Q: A binder for PTS sugar transporter subunit IIA faces a site where nonpolar side chains lie among arginines, histidines and exposed loop backbone. How can it cover the greasy parts while satisfying the polar ones?

The target is: MRLLDYLDPALIELHLPGTTKREILANLVSLLVAQGTVPSRADLLDSLLEREGLGSTGIGHGVAIPHGRCAVLEQPAIVFARSDAEVDFDSIDGLPTRIFFLLVAPDNGGNEHLHLLAKVARLMRDAATRAKLLDCERPEQVLELFGTQDPA

The starting binder is: MSYFDEFLKLAEKNSSKYMDELGNLVILAQEMVDAKDKDKEYLEKLKKQFKKTLKLFVKENPGDGKEIAKEALKLLKKILAEGDQ

Backbone model:
């Protein structure tokens, strides 16, 4: 599976608003609602906030990978977002976050979801990839980057 | 097959019940694969977070959580020992 196969340019936001964890999560979910991927914000946002209570999804190096279930989906969905601001996301390394991957999956999509989570984490270990994501100015540049960095 | 691949298979086996909890552990394990040879301070933070997450998982899931956690911890130890021997 390729990360590119799950990335929709309409779900790529390079100027994500928000200054708190809750605002960031709410704004990430709002992109899914605006695209019609999920019908409303409240249930998914509550799920993501509950998931954050088990331990922050701010993995470090400026990256967070919030994730959760969404029963209305037929397949996993991904939002990529970058914030202009440095956000306190309670990250493992104590540093602020600017790069966000929201991964949501249907109840029966766990295997695909877990593979996508592992793939995103692996790709985000590369400092050059993170630097290029911070420099992207258009969603198609994000798609092009993952087309080259994520072989099948 | 790597020990991380085995860890991912353990998570897949239990994903219908514990997708969110195991997703967090999969992310942490993936981070440790890279950090173990590059950044010892970060690796220790990842280990601490993994153990904390695992303890909470067992506390909140008293049925099968303990056995899943024992298997996950075994595989993590093998992941961290890879390349040392």
């Amino acid at each position: 599976m390729r990360l590119l196969d799950y990335l929709d340019p309409a779900l790529i936001e390079l100027h994500l608003p928000g200054t708190t964890k809750r605002e960031i999560l709410a704004n990430l979910v709002s992109l899914l609602v605006a695209q019609g991927t999920v019908p409303s914000r409240a249930d998914l946002l509550d799920s993501l906030l509950e998931r954050e209570g088990l331990g922050s999804t701010g993995i470090g190096h400026g990256v967070a990978i919030p994730h959760g279930r969404c029963a209305v989906l037929e397949q996993p969905a991904i939002v990529f977002a970058r914030s202009d601001a440095e956000v306190d996301f309670d990250s493992i390394d104590g540093l602020p976050t600017r790069i966000f991957f929201l991964l949501v999956a249907p109840d029966n999509g766990g295997n695909e979801h877990l593979h996508l989570l592992a793939k995103v984490a692996r790709l985000m270990r590369d400092a050059a990839t993170r630097a290029k994501l911070l420099d992207c100015e258009r969603p198609e540049q994000v798609l092009e980057l993952f087309g080259t960095q994520d072989p099948a | 097959m790597s020990y991380f691949d085995e860890f991912l298979k353990l998570a897949e086996k239990n994903s219908s019940k514990y997708m969110d909890e195991l997703g967090n552990l999969v992310i942490l394990a993936q981070e440790m694969v890279d950090a173990k040879d590059k950044d010892k301070e970060y690796l220790e933070k990842l280990k601490k977070q993994f153990k904390k997450t695992l303890k909470l998982f067992v506390k909140e899931n008293p049925g099968d959580g303990k056995e899943i956690a024992k298997e996950a911890l075994k595989l993590l130890k093998k992941i961290l020992a890879e390349g040392d021997q």

A: Mutations give clues, with each step built on and compared with the best design so far. All structures and shifts in binding here are computed, and no measurement confirms them. Residues belong to the binder unless marked as the target's.

Q: What do I27E, L46F and E60F do?

A: The variant is predicted to bind far worse, and it has no reliable placement. I27, on helix 1, normally rests against target I59, I65 and L117. Burying a charge there is probably costly, though the two helix 2 mutations may contribute.

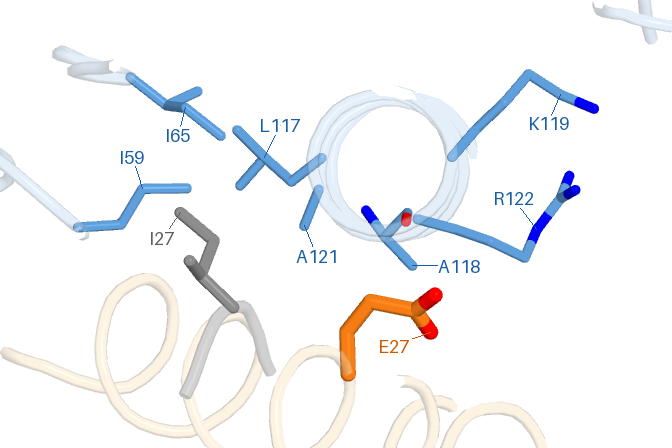
I27E overlaid on the earlier design's pose, with the old side chain gray, the new one orange, and target residues including I59, I65 and L117 blue. Here and below, any dashes link polar atoms that lie close in one sampled model; a bond that most other predictions lack is treated as absent in the text.

Q: And M32I, K45L and G83P?

A: This design outperforms the start in silico, so all three carry forward. On helix 2, K45 only grazes target I92 and D93, whereas L45 packs against that aspartate. The other two positions make no lasting target contact, but credit cannot be separated.

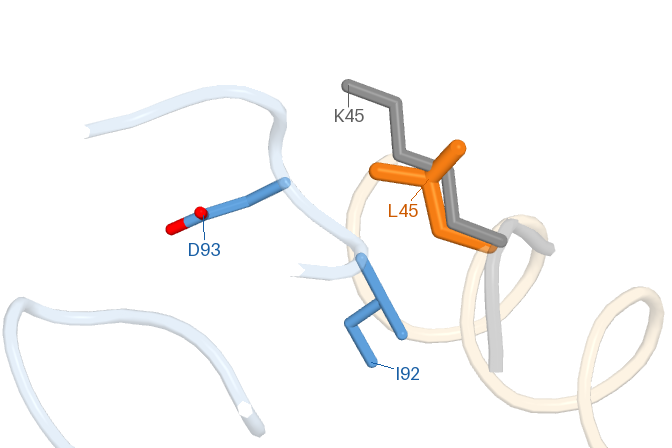
K45L beside target I92 and D93.

Q: What about L8F with E12F?

A: The binder is far less likely to bind, by the model. On helix 1, L8 lies against target L114 and H115, and E12 hydrogen-bonds to that histidine. No dependable complex emerges with the phenylalanines, which may crowd the target helix while removing a polar partner.

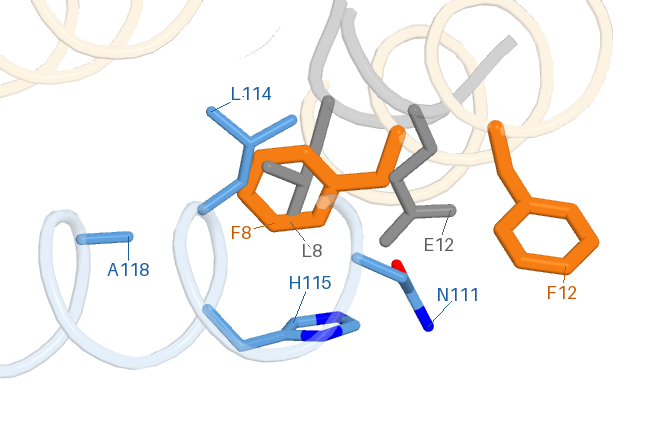
L8F and E12F near target N111, L114 and H115.

Q: How do D20Y and Q49T fare?

A: They underperform in silico. D20 packs against target R51 and G68 and hydrogen-bonds to the backbone of target R69. Tyrosine keeps these contacts and reaches target S47, but gives up a negative charge that probably suits the arginines. T49 still touches target I92.

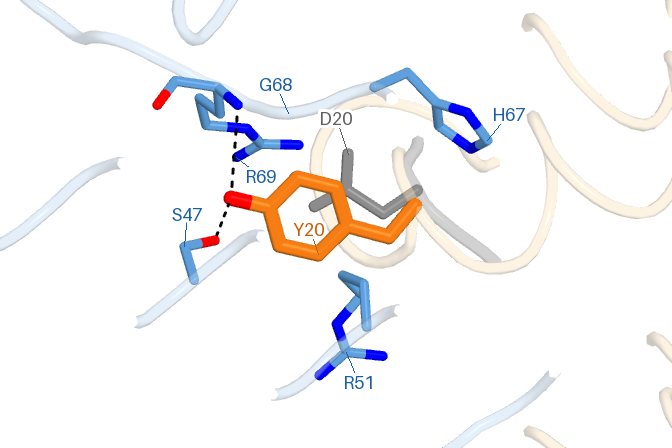
D20Y among target S47, R51, H67 and R69.

Q: What follows from N24Q and V33K?

A: The design is predicted to bind better, and both are kept. N24 hydrogen-bonds to target H67. Q24 holds that histidine through its backbone and also bonds to target R51 and the target S56 backbone, plausibly thanks to its longer reach. K33 has no steady target partner.

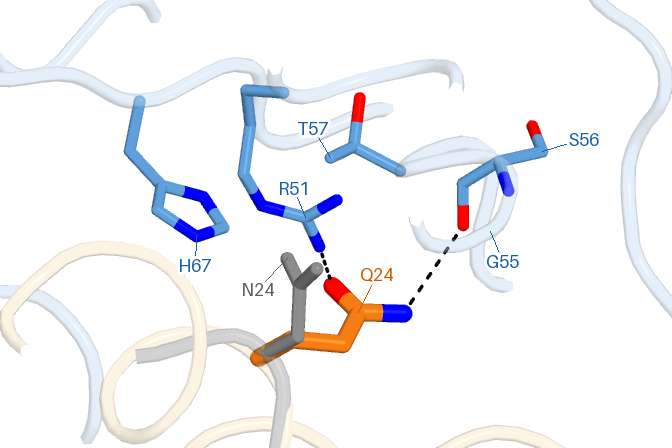
N24Q with target R51, S56 and H67.

Q: Suppose the step is M19F, D20A and Q24K?

A: Predicted binding is far worse. M19 touches target D107, G110 and H113, while F19 shifts toward target H67, R69 and L117. A20 loses the bond to the target R69 backbone, and K24 sits near the like charge of target R51. Any of these could matter.

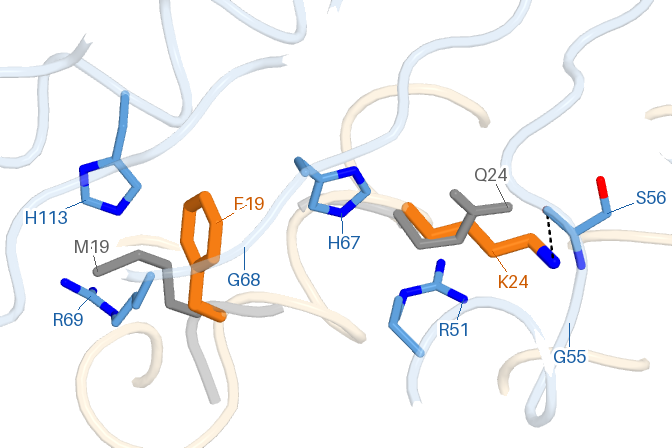
M19F and Q24K near target R51, H67, R69 and H113.

Q: And L22M with L56V?

A: The model finds binding about equally likely, so neither is kept. Position 22 merely brushes target L114 either way, and the shorter V56 loosens the contact with target L54.

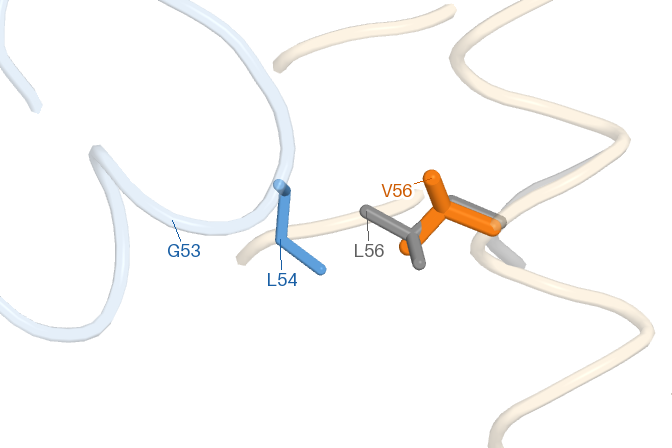
L56V beside target G53 and L54.

Q: What about just D20A and Q24K?

A: This pair also underperforms greatly in silico, so the drop does not require M19F. A20 again loses the bond to the target R69 backbone, and K24 lacks glutamine's bond to target R51. Removing an acid while adding a base probably suits these arginines poorly.

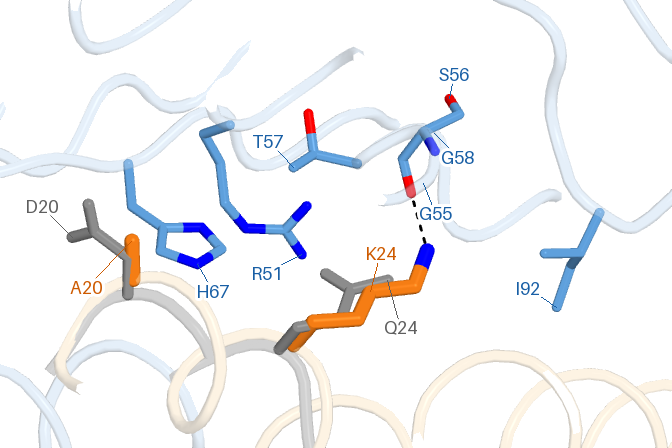
Q24K and D20A near target R51, S56 and H67.

Q: How does Q24K do with E31A?

A: The design is more likely to bind, by the model, and both carry forward. K24 hydrogen-bonds to the backbones of target G55 and S56, while A31 gives up glutamate's packing on target I59 and A121. Lysine is therefore acceptable in this setting, which suggests the earlier losses involve D20A, alone or in combination.

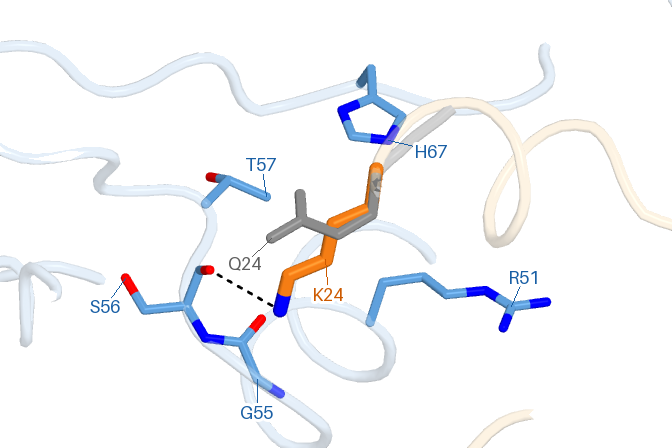
Q24K with target G55, S56 and H67.

Q: What happens with F4H and E21K?

A: The variant is predicted to bind worse. H4 loses phenylalanine's packing on target A118, and K21 loses glutamate's salt bridge to target R51. Both reduced nonpolar cover and reversed charge are plausible causes.

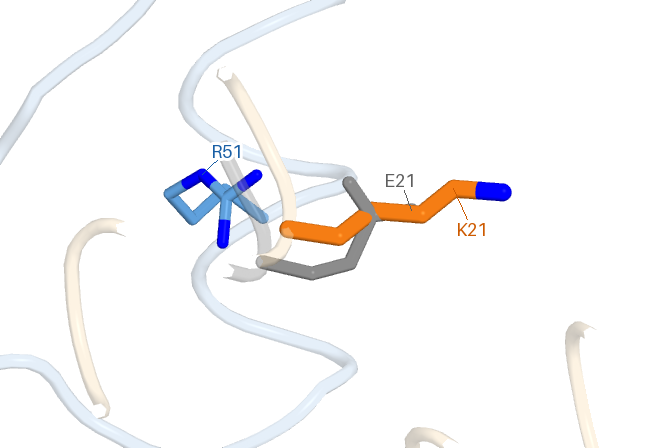
E21K beside target R51.

Q: And E12R with L46R?

A: Binding becomes far less likely, by the model, with no trustworthy arrangement of the chains. Before mutation, E12 bonds to target H115 and L46 packs on target I92. Long, positive arginines may fit neither role.

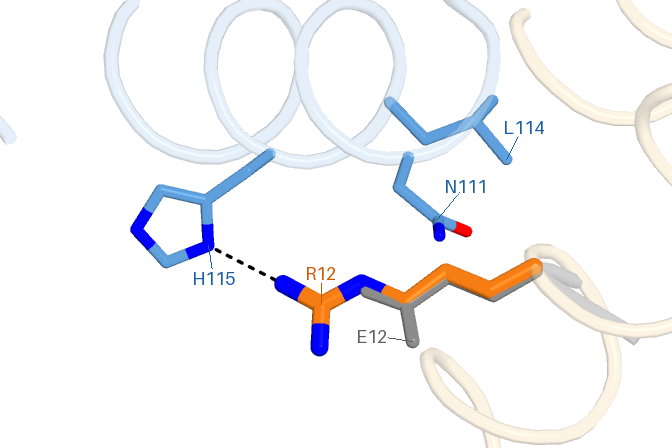
E12R near target N111, L114 and H115.

Q: What do V26I and L45K give?

A: They underperform by a wide margin in silico. I26 adds target L114 to valine's contact with target A118, while K45 loses target D93. F4 and D20 also lose contacts, so the extra bulk may displace helix 1, though undoing K45L could matter too.

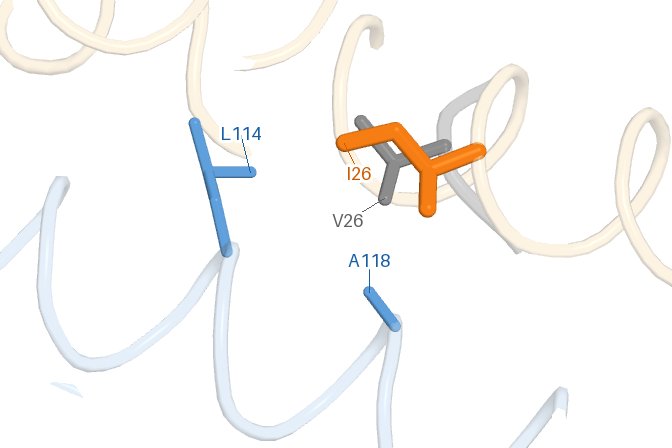
V26I with target L114 and A118.

Q: How about S16G and E21A?

A: Predicted binding is worse. The backbone bond from S16 to target R69 disappears, as does the salt bridge from E21 to target R51. This again suggests that the acid helps, although glycine may also loosen the helix.

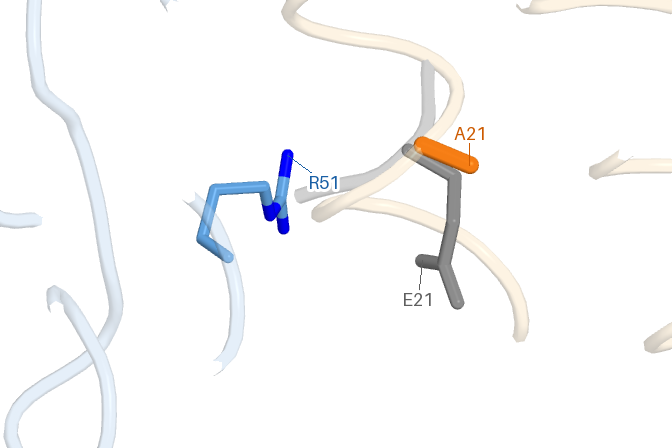
E21A beside target R51.

Q: And L8I with M19L?

A: They perform about level in silico and are not kept. I8 retains target H115 but loses target L114. L19 picks up that leucine and target R69 while leaving target D107, so the changes may offset each other.

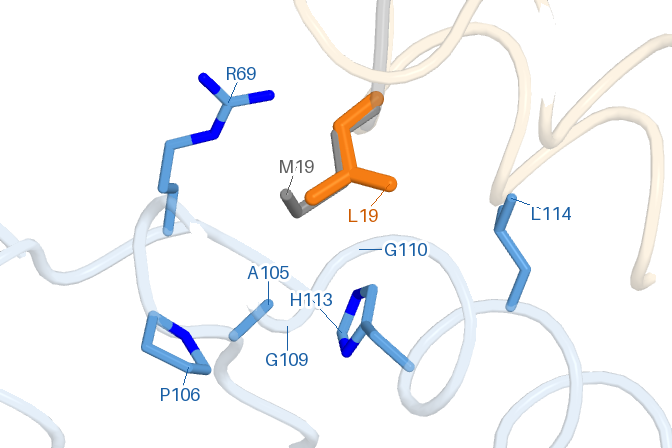
M19L among target R69, G110, H113 and L114.

Q: What comes of K17G and G23A?

A: The binder is predicted to bind far worse, and its position becomes uncertain. K17 only skims target R69, and G23 lightly meets target H67, L114 and L117, so these contacts explain little. Perhaps a methyl group has no room at 23, or glycine at 17 destabilizes the helix.

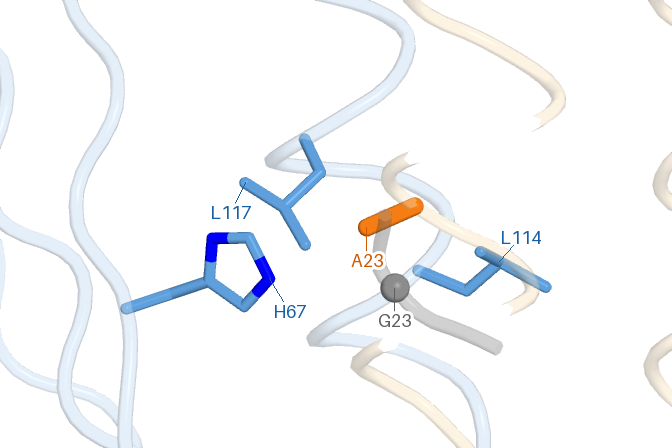
G23A near target H67, L114 and L117.

Q: What about L8Y and Y42E?

A: The result is far less likely to bind, by the model. Y8 keeps leucine's contacts and adds hydrogen bonds to target H115. E42 trades tyrosine's bond to the target I59 backbone for a salt bridge with target R125. Meanwhile F4 leaves target A118 and E12 loses its bond to target H115, so new contacts may displace more useful ones.

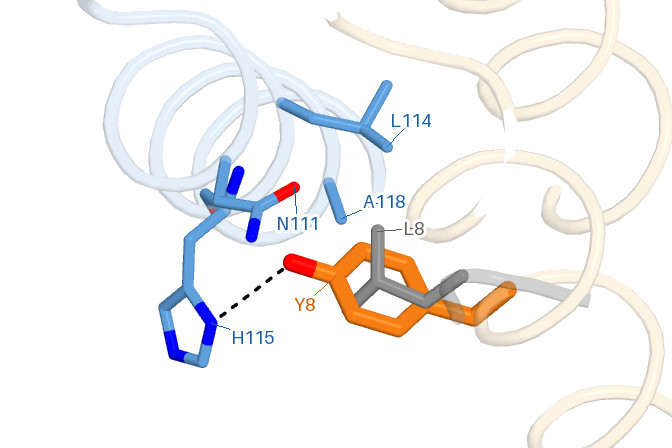
L8Y with target L114, H115 and A118.

Q: And L8Q, L22F and D34E?

A: This step underperforms in silico. Q8 adds hydrogen bonds but puts a polar group against target L114, which F22 still hardly reaches. E34 touches target R122 without aspartate's salt bridge. Either the added polarity or the lost charge pairing could be responsible.

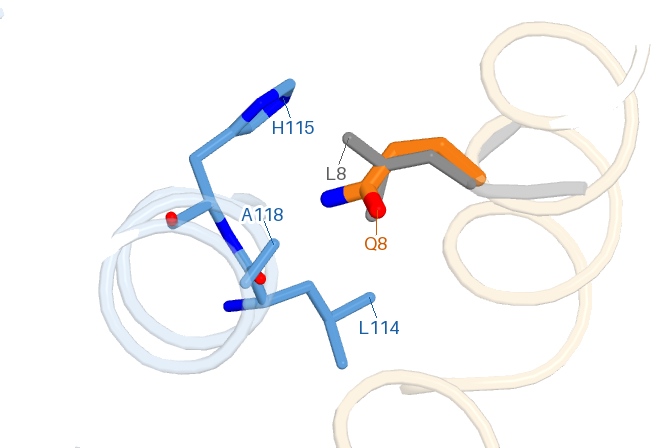
L8Q near target L114, H115 and A118.

Q: Which design comes out best overall?

A: The one carrying N24K, E31A, M32I, V33K, K45L and G83P. It is predicted to bind far better than the start, with a confidently modelled interface.

Its sequence is: MSYFDEFLKLAEKNSSKYMDELGKLVILAQAIKDAKDKDKEYLELLKKQFKKTLKLFVKENPGDGKEIAKEALKLLKKILAEPDQ

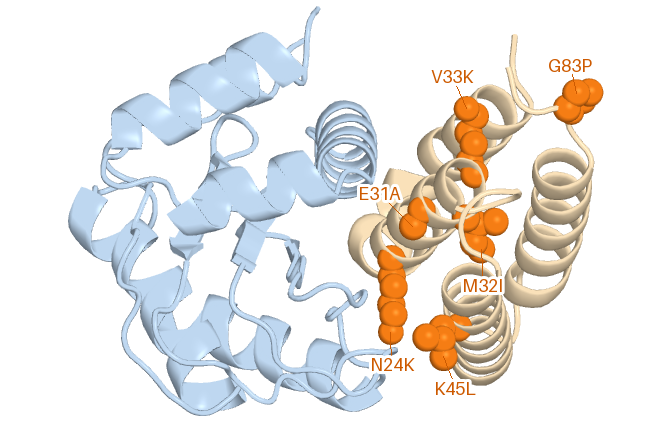
The whole complex, with the target pale blue, the binder pale orange, and side chains that differ from the start as orange spheres.

Q: So what does this target want from a binder?

A: Because the mutations come in groups, individual roles are inferred. The predictions favor a nonpolar face on helix 1, with F4 and V26 on target A118, L8 on target L114, I27 on target I65 and L117, and methionine or leucine at 19.

They also favor acids opposite the arginines, with D20 and E21 at target R51 and D34 at target R122. E12 supplies a hydrogen bond to target H115, and a long donor at 24 reaches the backbone around target S56. On helix 2, Y42 bonds to the target I59 backbone, and L45 and L46 cover target I92.

The predictions argue against removing those acids, putting charges at 27, 45 or 46, placing aromatics at 8, or enlarging G23 or V26. Extra contacts alone do not ensure better predicted binding.